# An antibody Fv against a Shewanella 2Fe-2S ferredoxin-type protein

The starting design is an antibody Fv that sits across the N-terminal strand and neighbouring surface of its target, a 2Fe-2S ferredoxin-type domain-containing protein from Shewanella. All structures and outcomes here are computed predictions, not measurements.

Target sequence: MKIKIPKNVELKTLDNQIQFGCKSGFCGQCKSNLISGTVELIQTPIAILGTGEILACCCKSNSSIVIEQH

Starting design: VH: EVQLVQSGAEVKKPGSSVKVSCKASGYTFTKDTIHWVRQAPGQGLEWIGEILIGDDYINYNQKFKDRATLTVDKSTSTAYMELSSLRSEDTAVYYCARERYGEEGLQVFVIWGQGTLVTVSS VL: DIQMTQSPSSVSASVGDRVTITCKASQGIAFIVAWYQQKPGKSPKLLIYFGGNLQSGVPSRFSDSGSGTDFTLTISSLQPEDFATYFCQQDFIYPSTFGGGTKVEIK

Structure prediction before any mutation:
């Protein structure tokens, strides 16, 4: 499922669309692929990330972005 | 000041293709998203897809993925939508729309082209 | 795909009336529901987006509300120039989808 997110959104607020666990960068349940756009970190991700992956709970959109959930 | 000017109306036979242009005046495409939307006579709006110009990324509505092609010529600030294997149900007004986010908050600016009527008849 | 079920399909109202148009999403969406006005023979015009963000030049008699699956557009005092068809749009979960439209007739 692809989701389009406006600029300046903390992704951890999107509970209806993104599966979260801890919301602290710890558990990895909010792992998503960043397909388009840029994010900034609002907290340090601890879970292991592959290429192109983000933890949504650690990110704020820095542009309009497109993400795809696992 | 900013306008999107679309190409003129077209009459097409079933099985053919159409390519609609959408030219921006007053600025150069850089970070915009260009949407394509159609409206059949007496019906609602249907999203065909979009190009995220800054990222060279295209999203298609799955319904159109195998027949629609979206492109942009950045040097002329012109977007194109090509639809192949036309059928009578493709008769519609086709719109381009530019979406741009502002610098702060959730400011969104959307402008629409005037529309291009495509008629598919046998 | 997200279905946007818009109601009513049409409404007949007098100048000065309060008009409410609803849109229901087939599943919860976070916050981006936009409302468009379309007059006959014209392209759509964005009125309002994301919880009360009026576009420049749009009168304050237009307002929106809603969350989750239920969204409304309200015209607090209908004016003659408000004769048009109104559409909701979600542009949050791909593909973007529109409501079926509500024709507002002034009479």
């Amino acid at each position: 499922m692809k989701i389009k997110i406006p600029k300046n959104v903390e992704l951890k607020t999107l509970d209806n669309q993104i599966q979260f666990g801890c919301k602290s960068g710890f558990c990895g349940q909010c792992k998503s692929n960043l397909i388009s756009g840029t994010v900034e970190l609002i907290q340090t991700p601890i879970a292991i990330l592959g290429t192109g992956e983000i933890l949504a709970c650690c990110c704020k959109s820095n542009s309009s972005i497109v993400i795809e959930q696992h | 000041e900013v306008q999107l000017v679309q190409s003129g109306a077209e009459v097409k036979k079933p099985g053919s293709s159409v390519k609609v242009s959408c030219k921006a005046s007053g600025y150069t495409f850089t970070k915009d998203t260009i949407h394509w939307v159609r409206q059949a006579p007496g019906q609602g709006l249907e999203w065909i897809g979009e190009i995220l110009i800054g990222d060279d990324y295209i999203n298609y509505n799955q319904k159109f993925k195998d027949r629609a092609t979206l492109t942009v010529d950045k040097s002329t600030s012109t977007a194109y939508m090509e639809l192949s294997s036309l059928r009578s149900e493709d008769t519609a007004v086709y719109y381009c729309a530019r979406e741009r986010y502002g610098e702060e908050g959730l400011q969104v600016f959307v402008i629409w082209g005037q529309g291009t009527l495509v008629t598919v008849s046998s | 795909d997200i279905q946007m079920t818009q109601s009513p399909s049409s409404v007949s109202a007098s100048v000065g009336d309060r008009v409410t148009i609803t849109c229901k999403a087939s599943q919860g969406i976070a916050f981006i529901v936009a409302w468009y006005q379309q007059k006959p023979g014209k392209s759509p015009k964005l009125l309002i987006y994301f919880g009360g963000n009026l576009q420049s030049g749009v009168p304050s008699r237009f307002s929106d509300s809603g969350s989750g699956t239920d969204f409304t557009l309200t015209i607090s005092s209908l004016q003659p120039e408000d004769f048009a068809t109104y559409f909701c749009q979600q542009d949050f979960i791909y593909p973007s989808t529109f409501g079926g439209g509500t024709k507002v007739e002034i009479k």

Residues are numbered sequentially along each chain, and those labelled heavy or light belong to the antibody.

In CDR-L3, light Phe92 and Tyr94 form backbone hydrogen bonds with the target strand at Lys4 and Lys2. Heavy Glu50, heavy Glu99 and light Asp91 make salt bridges with target Lys4, while heavy Tyr57 and Asn59 hydrogen-bond to target Lys2. Heavy Tyr101, heavy Leu106 and light Phe31 rest against target Pro6. On the flanks, heavy Asp55 bonds to target Ser36, and the backbone of light Gly28 to target Gln17. This design is the first reference.

## 1. Heavy p.Leu52Ile, p.Glu103Asp and p.Gly105Ser

The modelled interaction gets stronger, and this variant becomes the reference. Heavy Ile52 only grazes target Ser36 and Val66, as leucine did. The shorter heavy Asp103 gives up a salt bridge to target Lys7, and heavy Ser105 lacks glycine's backbone bond to target Asn8. Some packing on target Pro6, Val9 and Leu14 also goes, so the contacts do not explain the gain.

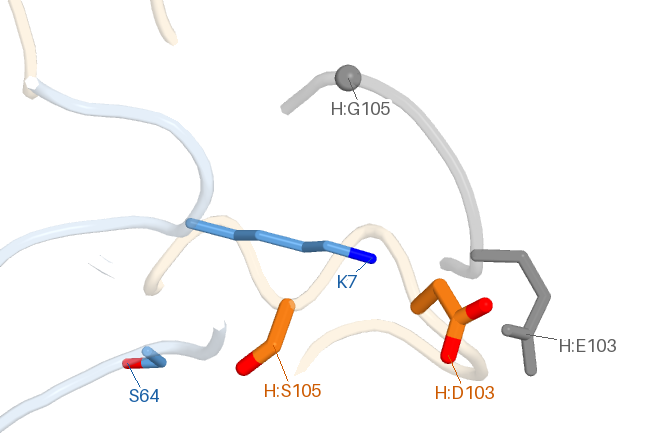
Heavy p.Glu103Asp and p.Gly105Ser, with the old binder laid onto the new pose, old side chains gray, new ones orange, and target Lys7 and Ser64 blue. In every panel, a dashed line is a polar contact in that particular model; the text goes by what most predictions agree on, which may be fewer bonds.

## 2. Heavy p.Ser105Thr with light p.Ile32Val and p.Tyr94Gln

This variant has a much weaker modelled interaction and no reliable pose. In the reference, light Tyr94 lies against target Lys2, Ile3, Lys4 and Val66, and light Ile32 against target Pro6. A flexible, polar glutamine is probably a poor substitute for the broad ring, although the three mutations are not separated.

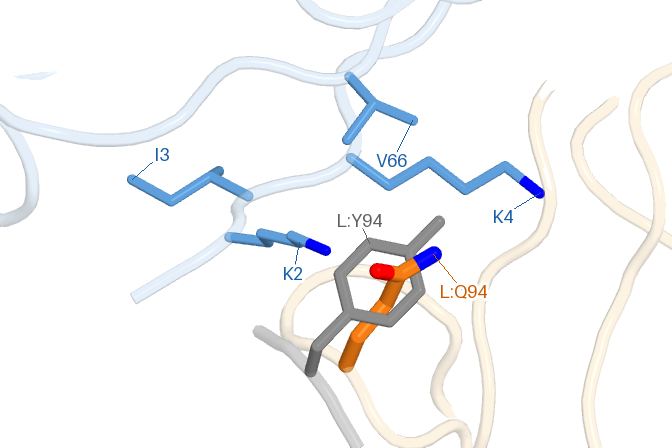
Light p.Tyr94Gln with target Lys2, Ile3, Lys4 and Val66.

## 3. Heavy p.Thr33Tyr and p.Ser105Thr with light p.Asp91Trp

Together these weaken the modelled interaction. Heavy Tyr33 reaches target Lys4 and bonds to target Ser36, while heavy Thr105 brushes target Lys7. Light Trp91 replaces a salt bridge to target Lys4 with packing, and heavy Asp55 and Tyr57 lose their bonds to target Ser36 and Lys2. The added bulk may disturb the polar network.

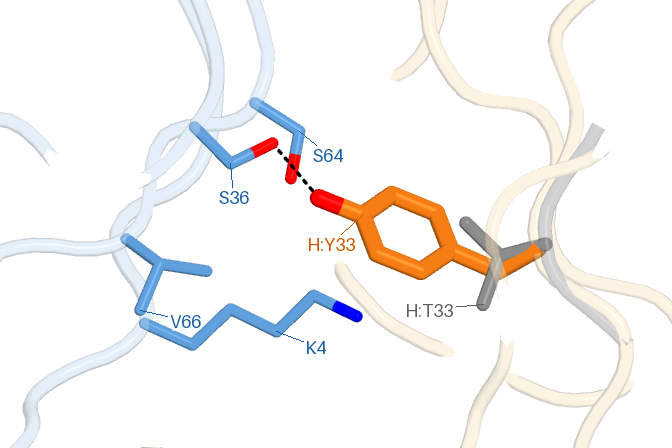
Heavy p.Thr33Tyr with target Lys4, Ser36, Ser64 and Val66.

## 4. Heavy p.Gln107Tyr with light p.Tyr94Asn

The modelled interaction becomes far weaker, and the Fv cannot be placed with confidence. Heavy Gln107 has no steady contact to lose, whereas light Tyr94 covers target Lys2 through Lys4. Asparagine is likely too small and polar for that surface, though the new heavy-chain ring could also contribute.

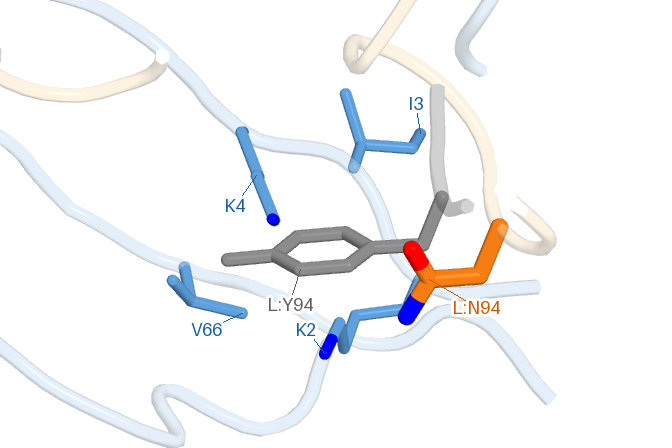
Light p.Tyr94Asn with target Lys2, Ile3, Lys4 and Val66.

## 5. Heavy p.Lys31Tyr and p.Tyr57Asp with light p.Asp91Glu

A weaker modelled interaction results. Heavy Asp57 forms a salt bridge with target Lys2, where tyrosine offered a hydrogen bond plus packing against target Ile35. Light Glu91 keeps the bridge to target Lys4, and heavy position 31 stays out of contact. An ion pair carries a desolvation cost, so the new one may not repay the lost ring.

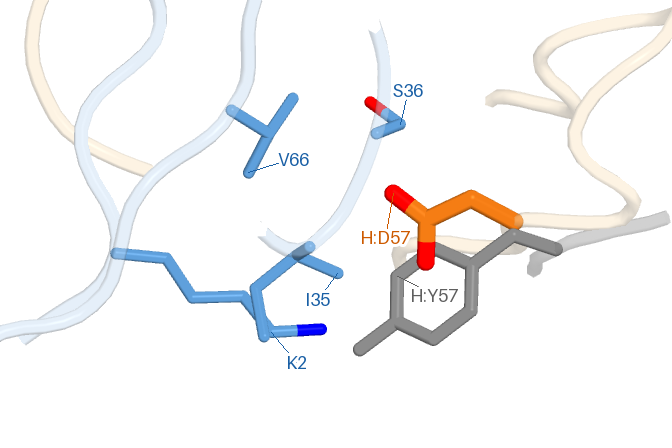
Heavy p.Tyr57Asp with target Lys2, Ile35, Ser36 and Val66.

## 6. Heavy p.Ile52Asn and p.Gln107Phe

The pair leaves the modelled interaction weaker. Heavy Phe107 gains contact with target Lys4, Ile5, Pro6 and Ser64, and light Phe31 settles onto target Pro6, Val9 and Leu14. Meanwhile heavy Asn52 makes no steady contact, heavy Asp55 stops packing against target Ser36, and light Ile32 leaves target Pro6. These exchanges do not clearly account for the decline.

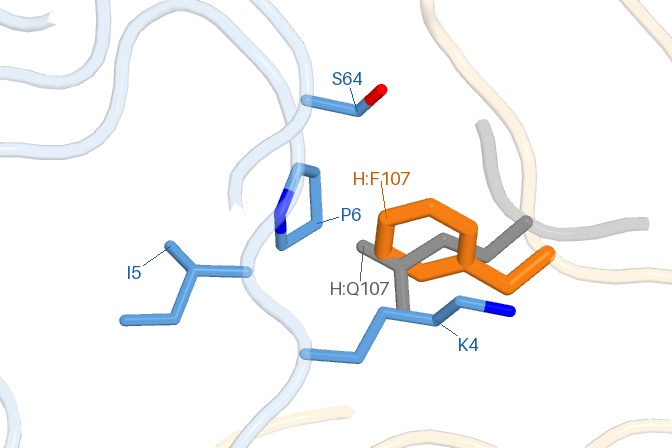
Heavy p.Gln107Phe with target Lys4, Ile5, Pro6 and Ser64.

## 7. Heavy p.Asp103Thr with light p.Ile29Arg and p.Phe92Pro

Relative to the reference, the modelled interaction weakens. Light Pro92 keeps the backbone bond to target Lys4 but lies against target Ile3 instead of Gln17. Light Arg29 reaches target Met1 and the Gln17 backbone, and heavy Thr103 meets target Lys7. Light Gly28, Ile32 and Asp91 lose their respective links to target Gln17, Pro6 and Lys4, suggesting that the light-chain loops sit less well.

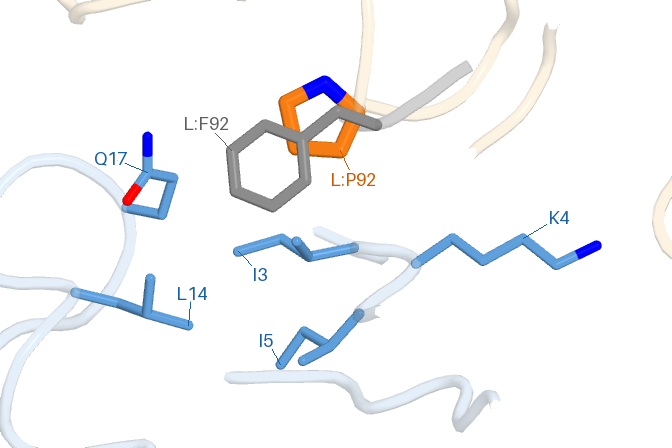
Light p.Phe92Pro with target Ile3, Lys4, Ile5, Leu14 and Gln17.

## 8. Heavy p.Asp55Thr with light p.Ile32Arg

Here the modelled interaction is weaker. Heavy Asp55 bonds to target Ser36 and the Gly37 backbone, and light Ile32 touches target Pro6, but neither replacement holds a steady contact. Light Phe31 does pick up target Pro6. A carboxylate suits hydrogen-bond donors and a hydrocarbon suits a proline ring, so either loss could matter.

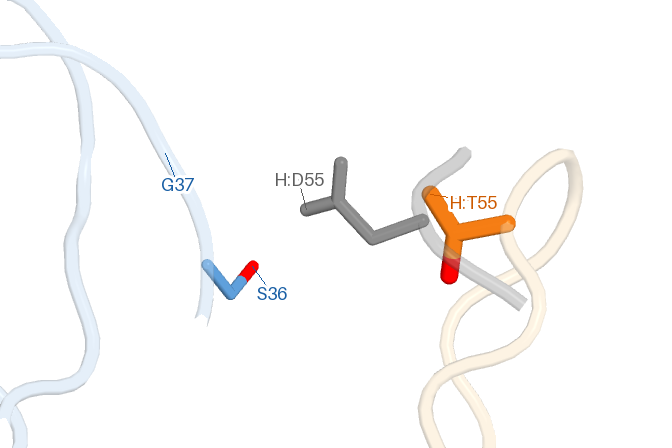
Heavy p.Asp55Thr with target Ser36 and Gly37.

## 9. Heavy p.Gln107Glu with light p.Ser96Phe

Here the modelled interaction is much stronger, and both mutations pass into the reference. Light Phe96 packs against target Lys4, where serine made no steady contact, although light Asp91 loses its salt bridge to that lysine. Heavy Glu107, like glutamine, has no steady target partner, but heavy Tyr101 and Ser105 gain hydrogen bonds to target Lys7.

The ring may cover the hydrocarbon stem of target Lys4, and the glutamate may influence the shape of CDR-H3 or complement the lysine-rich strand from a distance. The gain belongs to the pair.

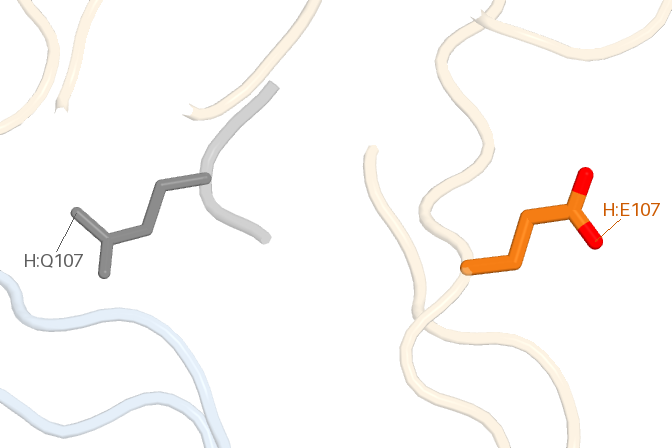
Heavy p.Gln107Glu, with the old binder laid onto the new pose and no target residue near enough to draw.

## 10. Heavy p.Asn59Val with light p.Ile32Met and p.Tyr94Asp

The modelled interaction weakens sharply, leaving no trustworthy pose. A valine side chain cannot hydrogen-bond to target Lys2 as heavy Asn59 does, and methionine changes the shape offered to target Pro6. Light Asp94 has a charge suited to target Lys2 and Lys4, yet in this combination it apparently cannot stand in for aromatic packing.

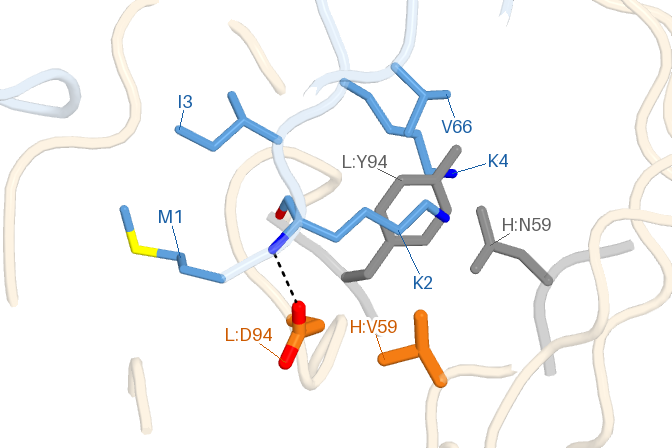
Light p.Tyr94Asp and heavy p.Asn59Val with target Met1, Lys2, Ile3, Lys4 and Val66.

## 11. Light p.Asp91Thr and p.Tyr94Leu

These mutations make the modelled interaction far weaker. Light Leu94 keeps the backbone bond and packing with target Lys2 but loses target Ile3, Lys4 and Val66. Light position 91 only skims target Lys4 before and after. Heavy Asn59 and Tyr101 also lose their bonds to target Lys2 and Lys7. The pattern suggests that light position 94 needs the ring's reach as well as hydrophobicity.

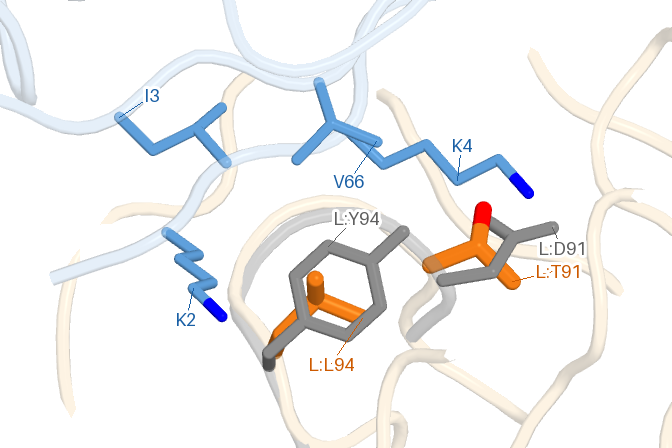
Light p.Tyr94Leu and p.Asp91Thr with target Lys2, Ile3, Lys4 and Val66.

## 12. Light p.Phe31Tyr and p.Phe50Ala

The modelled interaction gets weaker. Both phenylalanines lie against target Pro6 in the reference. Light Ala50 still does, but light Tyr31 merely grazes target Val9. Thinner nonpolar cover over the proline is a plausible cause.

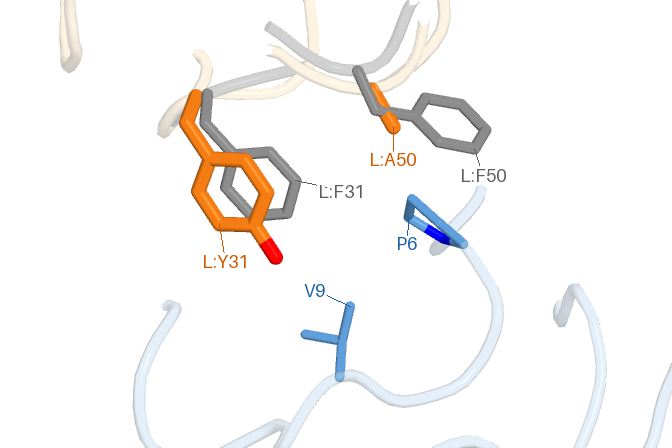
Light p.Phe50Ala and p.Phe31Tyr with target Pro6 and Val9.

## 13. Heavy p.Tyr57Leu and p.Tyr101Arg with light p.Phe92Met

This combination weakens the modelled interaction. Light Met92 reproduces phenylalanine's contacts, while heavy Leu57 keeps target Ile35 but has no hydroxyl for target Lys2. Heavy Arg101 bonds to target Ser64, leaves target Lys7 and brings positive charge close to target Lys4. Repulsion and lost hydrogen bonds may both contribute.

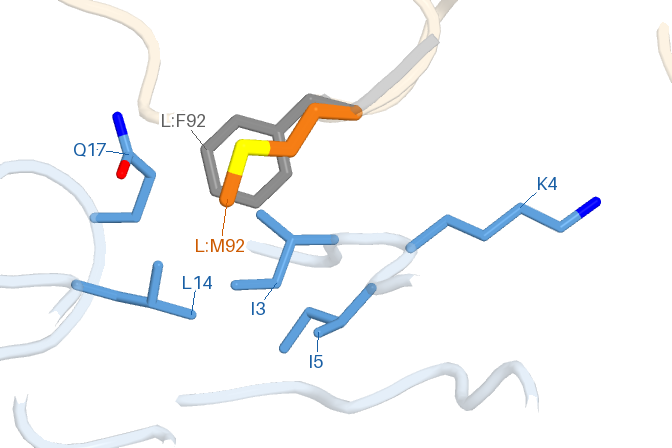
Light p.Phe92Met with target Ile3, Lys4, Ile5, Leu14 and Gln17.

## 14. Heavy p.Leu106Arg with light p.Gly28Ala and p.Ile29Leu

The outcome is a weaker modelled interaction. Light Ala28 keeps the backbone bond to target Gln17, and light Leu29 remains marginal. Heavy Arg106 loses leucine's packing on target Lys7 and Asn8, and heavy Tyr101 and Ser105 release that lysine, though the backbone of heavy Asp103 picks it up. A cation may be unwelcome beside target Lys7.

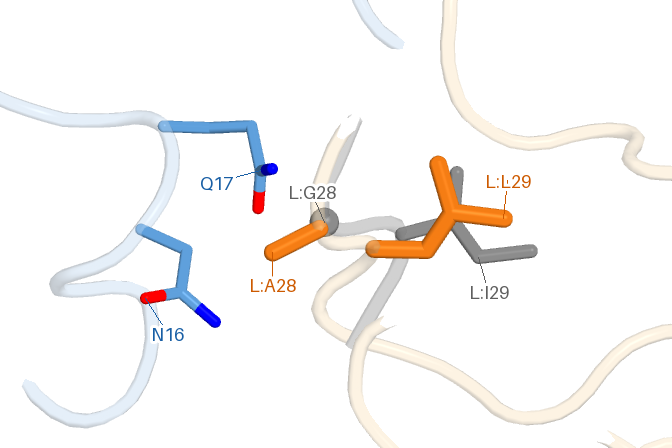
Light p.Gly28Ala and p.Ile29Leu with target Asn16 and Gln17.

## 15. Heavy p.Asp55Gln and p.Ser105Asp with light p.Phe50Tyr

With these mutations the modelled interaction weakens. The longer heavy Gln55 extends its hydrogen bonding to target Ser63 and Ser64, and light Tyr50 stays on target Pro6. However, heavy Asp105 and Tyr101 no longer bond to target Lys7, and heavy Leu106 leaves target Lys7 and Asn8. The CDR-H3 losses may outweigh the gains elsewhere.

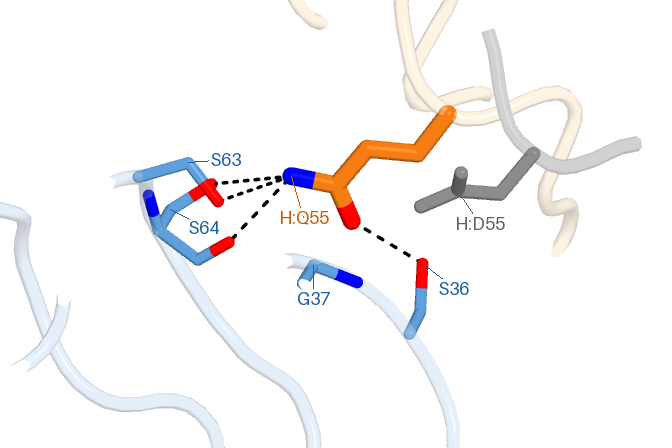
Heavy p.Asp55Gln with target Ser36, Gly37, Ser63 and Ser64.

## 16. Heavy p.Ile52His and p.Ser105Trp with light p.Ile32Ser

A much weaker modelled interaction follows. Heavy His52 bonds to target Ser36, but heavy Asp55 loses its packing there and its bond to target Gly37. Bulky heavy Trp105 lacks the backbone bond to target Lys7, and small light Ser32 loses target Pro6. Disturbing three regions at once may explain the size of the drop.

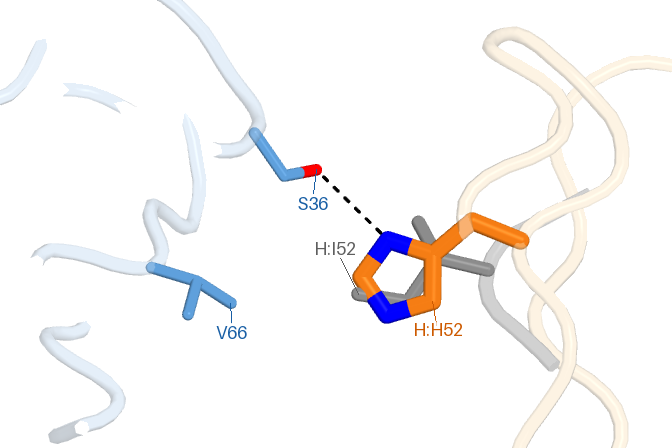
Heavy p.Ile52His with target Ser36 and Val66.

## 17. Heavy p.Ser105Asp with light p.Asp91Glu

The modelled interaction comes out weaker. Light Glu91 restores a salt bridge to target Lys4, and heavy Asp105 bonds to target Asn8 instead of Lys7. Heavy Tyr101 loses its bond to target Lys7, although heavy Gly102 gains one, and heavy Leu106 shifts from target Lys7 and Asn8 to Pro6. As in variant 15, the rearranged CDR-H3 contacts may be less favourable.

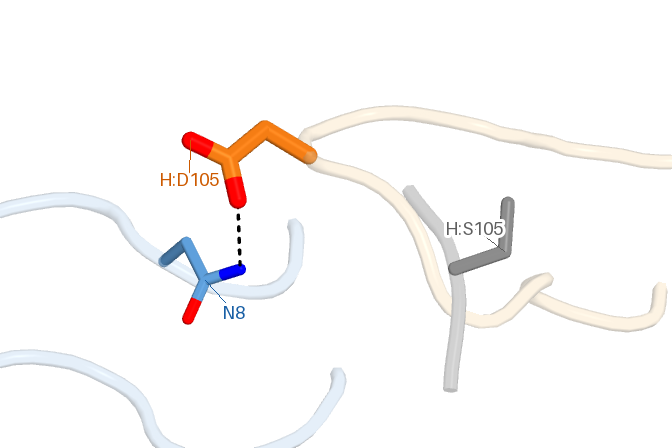
Heavy p.Ser105Asp with target Asn8, the old binder laid onto the new pose.

## 18. Heavy p.Leu106Tyr with light p.Tyr94Gln

The modelled interaction is far weaker, and no dependable pose emerges. The mutations replace the leucine lying on target Lys7 and Asn8 and the ring spanning target Lys2, Ile3, Lys4 and Val66. Variant 2 gives the same result with different accompanying mutations, which points to light Gln94 without isolating it.

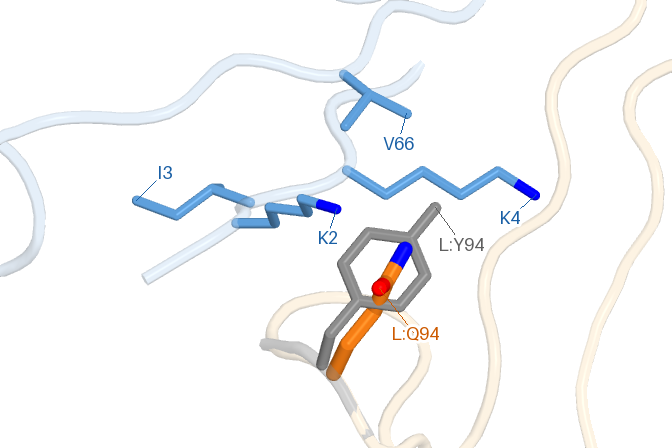
Light p.Tyr94Gln with target Lys2, Ile3, Lys4 and Val66.

## What the predictions favour

Variant 9 is the best design overall, with a much stronger modelled interaction than the start. It carries heavy p.Leu52Ile, p.Glu103Asp, p.Gly105Ser and p.Gln107Glu, plus light p.Ser96Phe.

Final design: VH: EVQLVQSGAEVKKPGSSVKVSCKASGYTFTKDTIHWVRQAPGQGLEWIGEIIIGDDYINYNQKFKDRATLTVDKSTSTAYMELSSLRSEDTAVYYCARERYGDESLEVFVIWGQGTLVTVSS VL: DIQMTQSPSSVSASVGDRVTITCKASQGIAFIVAWYQQKPGKSPKLLIYFGGNLQSGVPSRFSDSGSGTDFTLTISSLQPEDFATYFCQQDFIYPFTFGGGTKVEIK

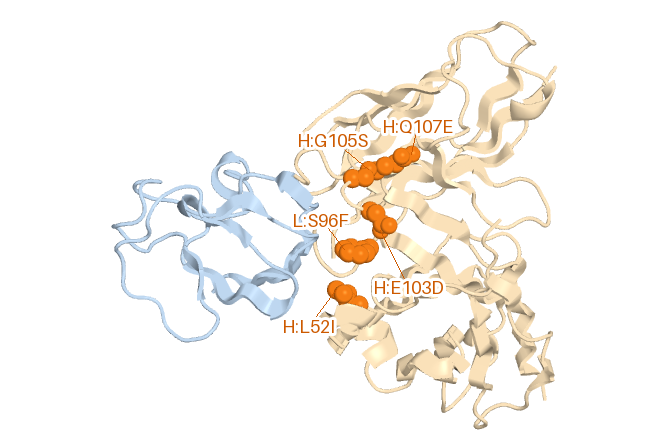
The whole final complex, with the target pale blue, the binder pale orange and side chains that differ from the start as orange spheres.

Because every variant combines mutations, preferences at single positions are inferences. The predictions favour a CDR-L3 that pairs its backbone with target Lys2 and Lys4, with tyrosine at light 94 and phenylalanine at light 96. Target Lys4 is best met by both aromatic packing and the carboxylates of heavy Glu50 and Glu99, while a further salt bridge from light 91 appears dispensable.

Around this core, they favour nonpolar light Phe31, Ile32 and Phe50 over target Pro6, and light Phe92 and Ile93 over target Ile3. Heavy Tyr57 and Asn59 supply hydrogen bonds to target Lys2, and heavy Asp55 to target Ser36 and Gly37. Heavy Tyr101, Ser105 and Leu106 hold target Lys7 through packing and backbone hydrogen bonds.

The predictions argue most strongly against replacing light Tyr94 with a polar or aliphatic side chain. They also disfavour arginine near the target's lysines, reduced cover over target Pro6, and new contacts gained at the expense of established ones.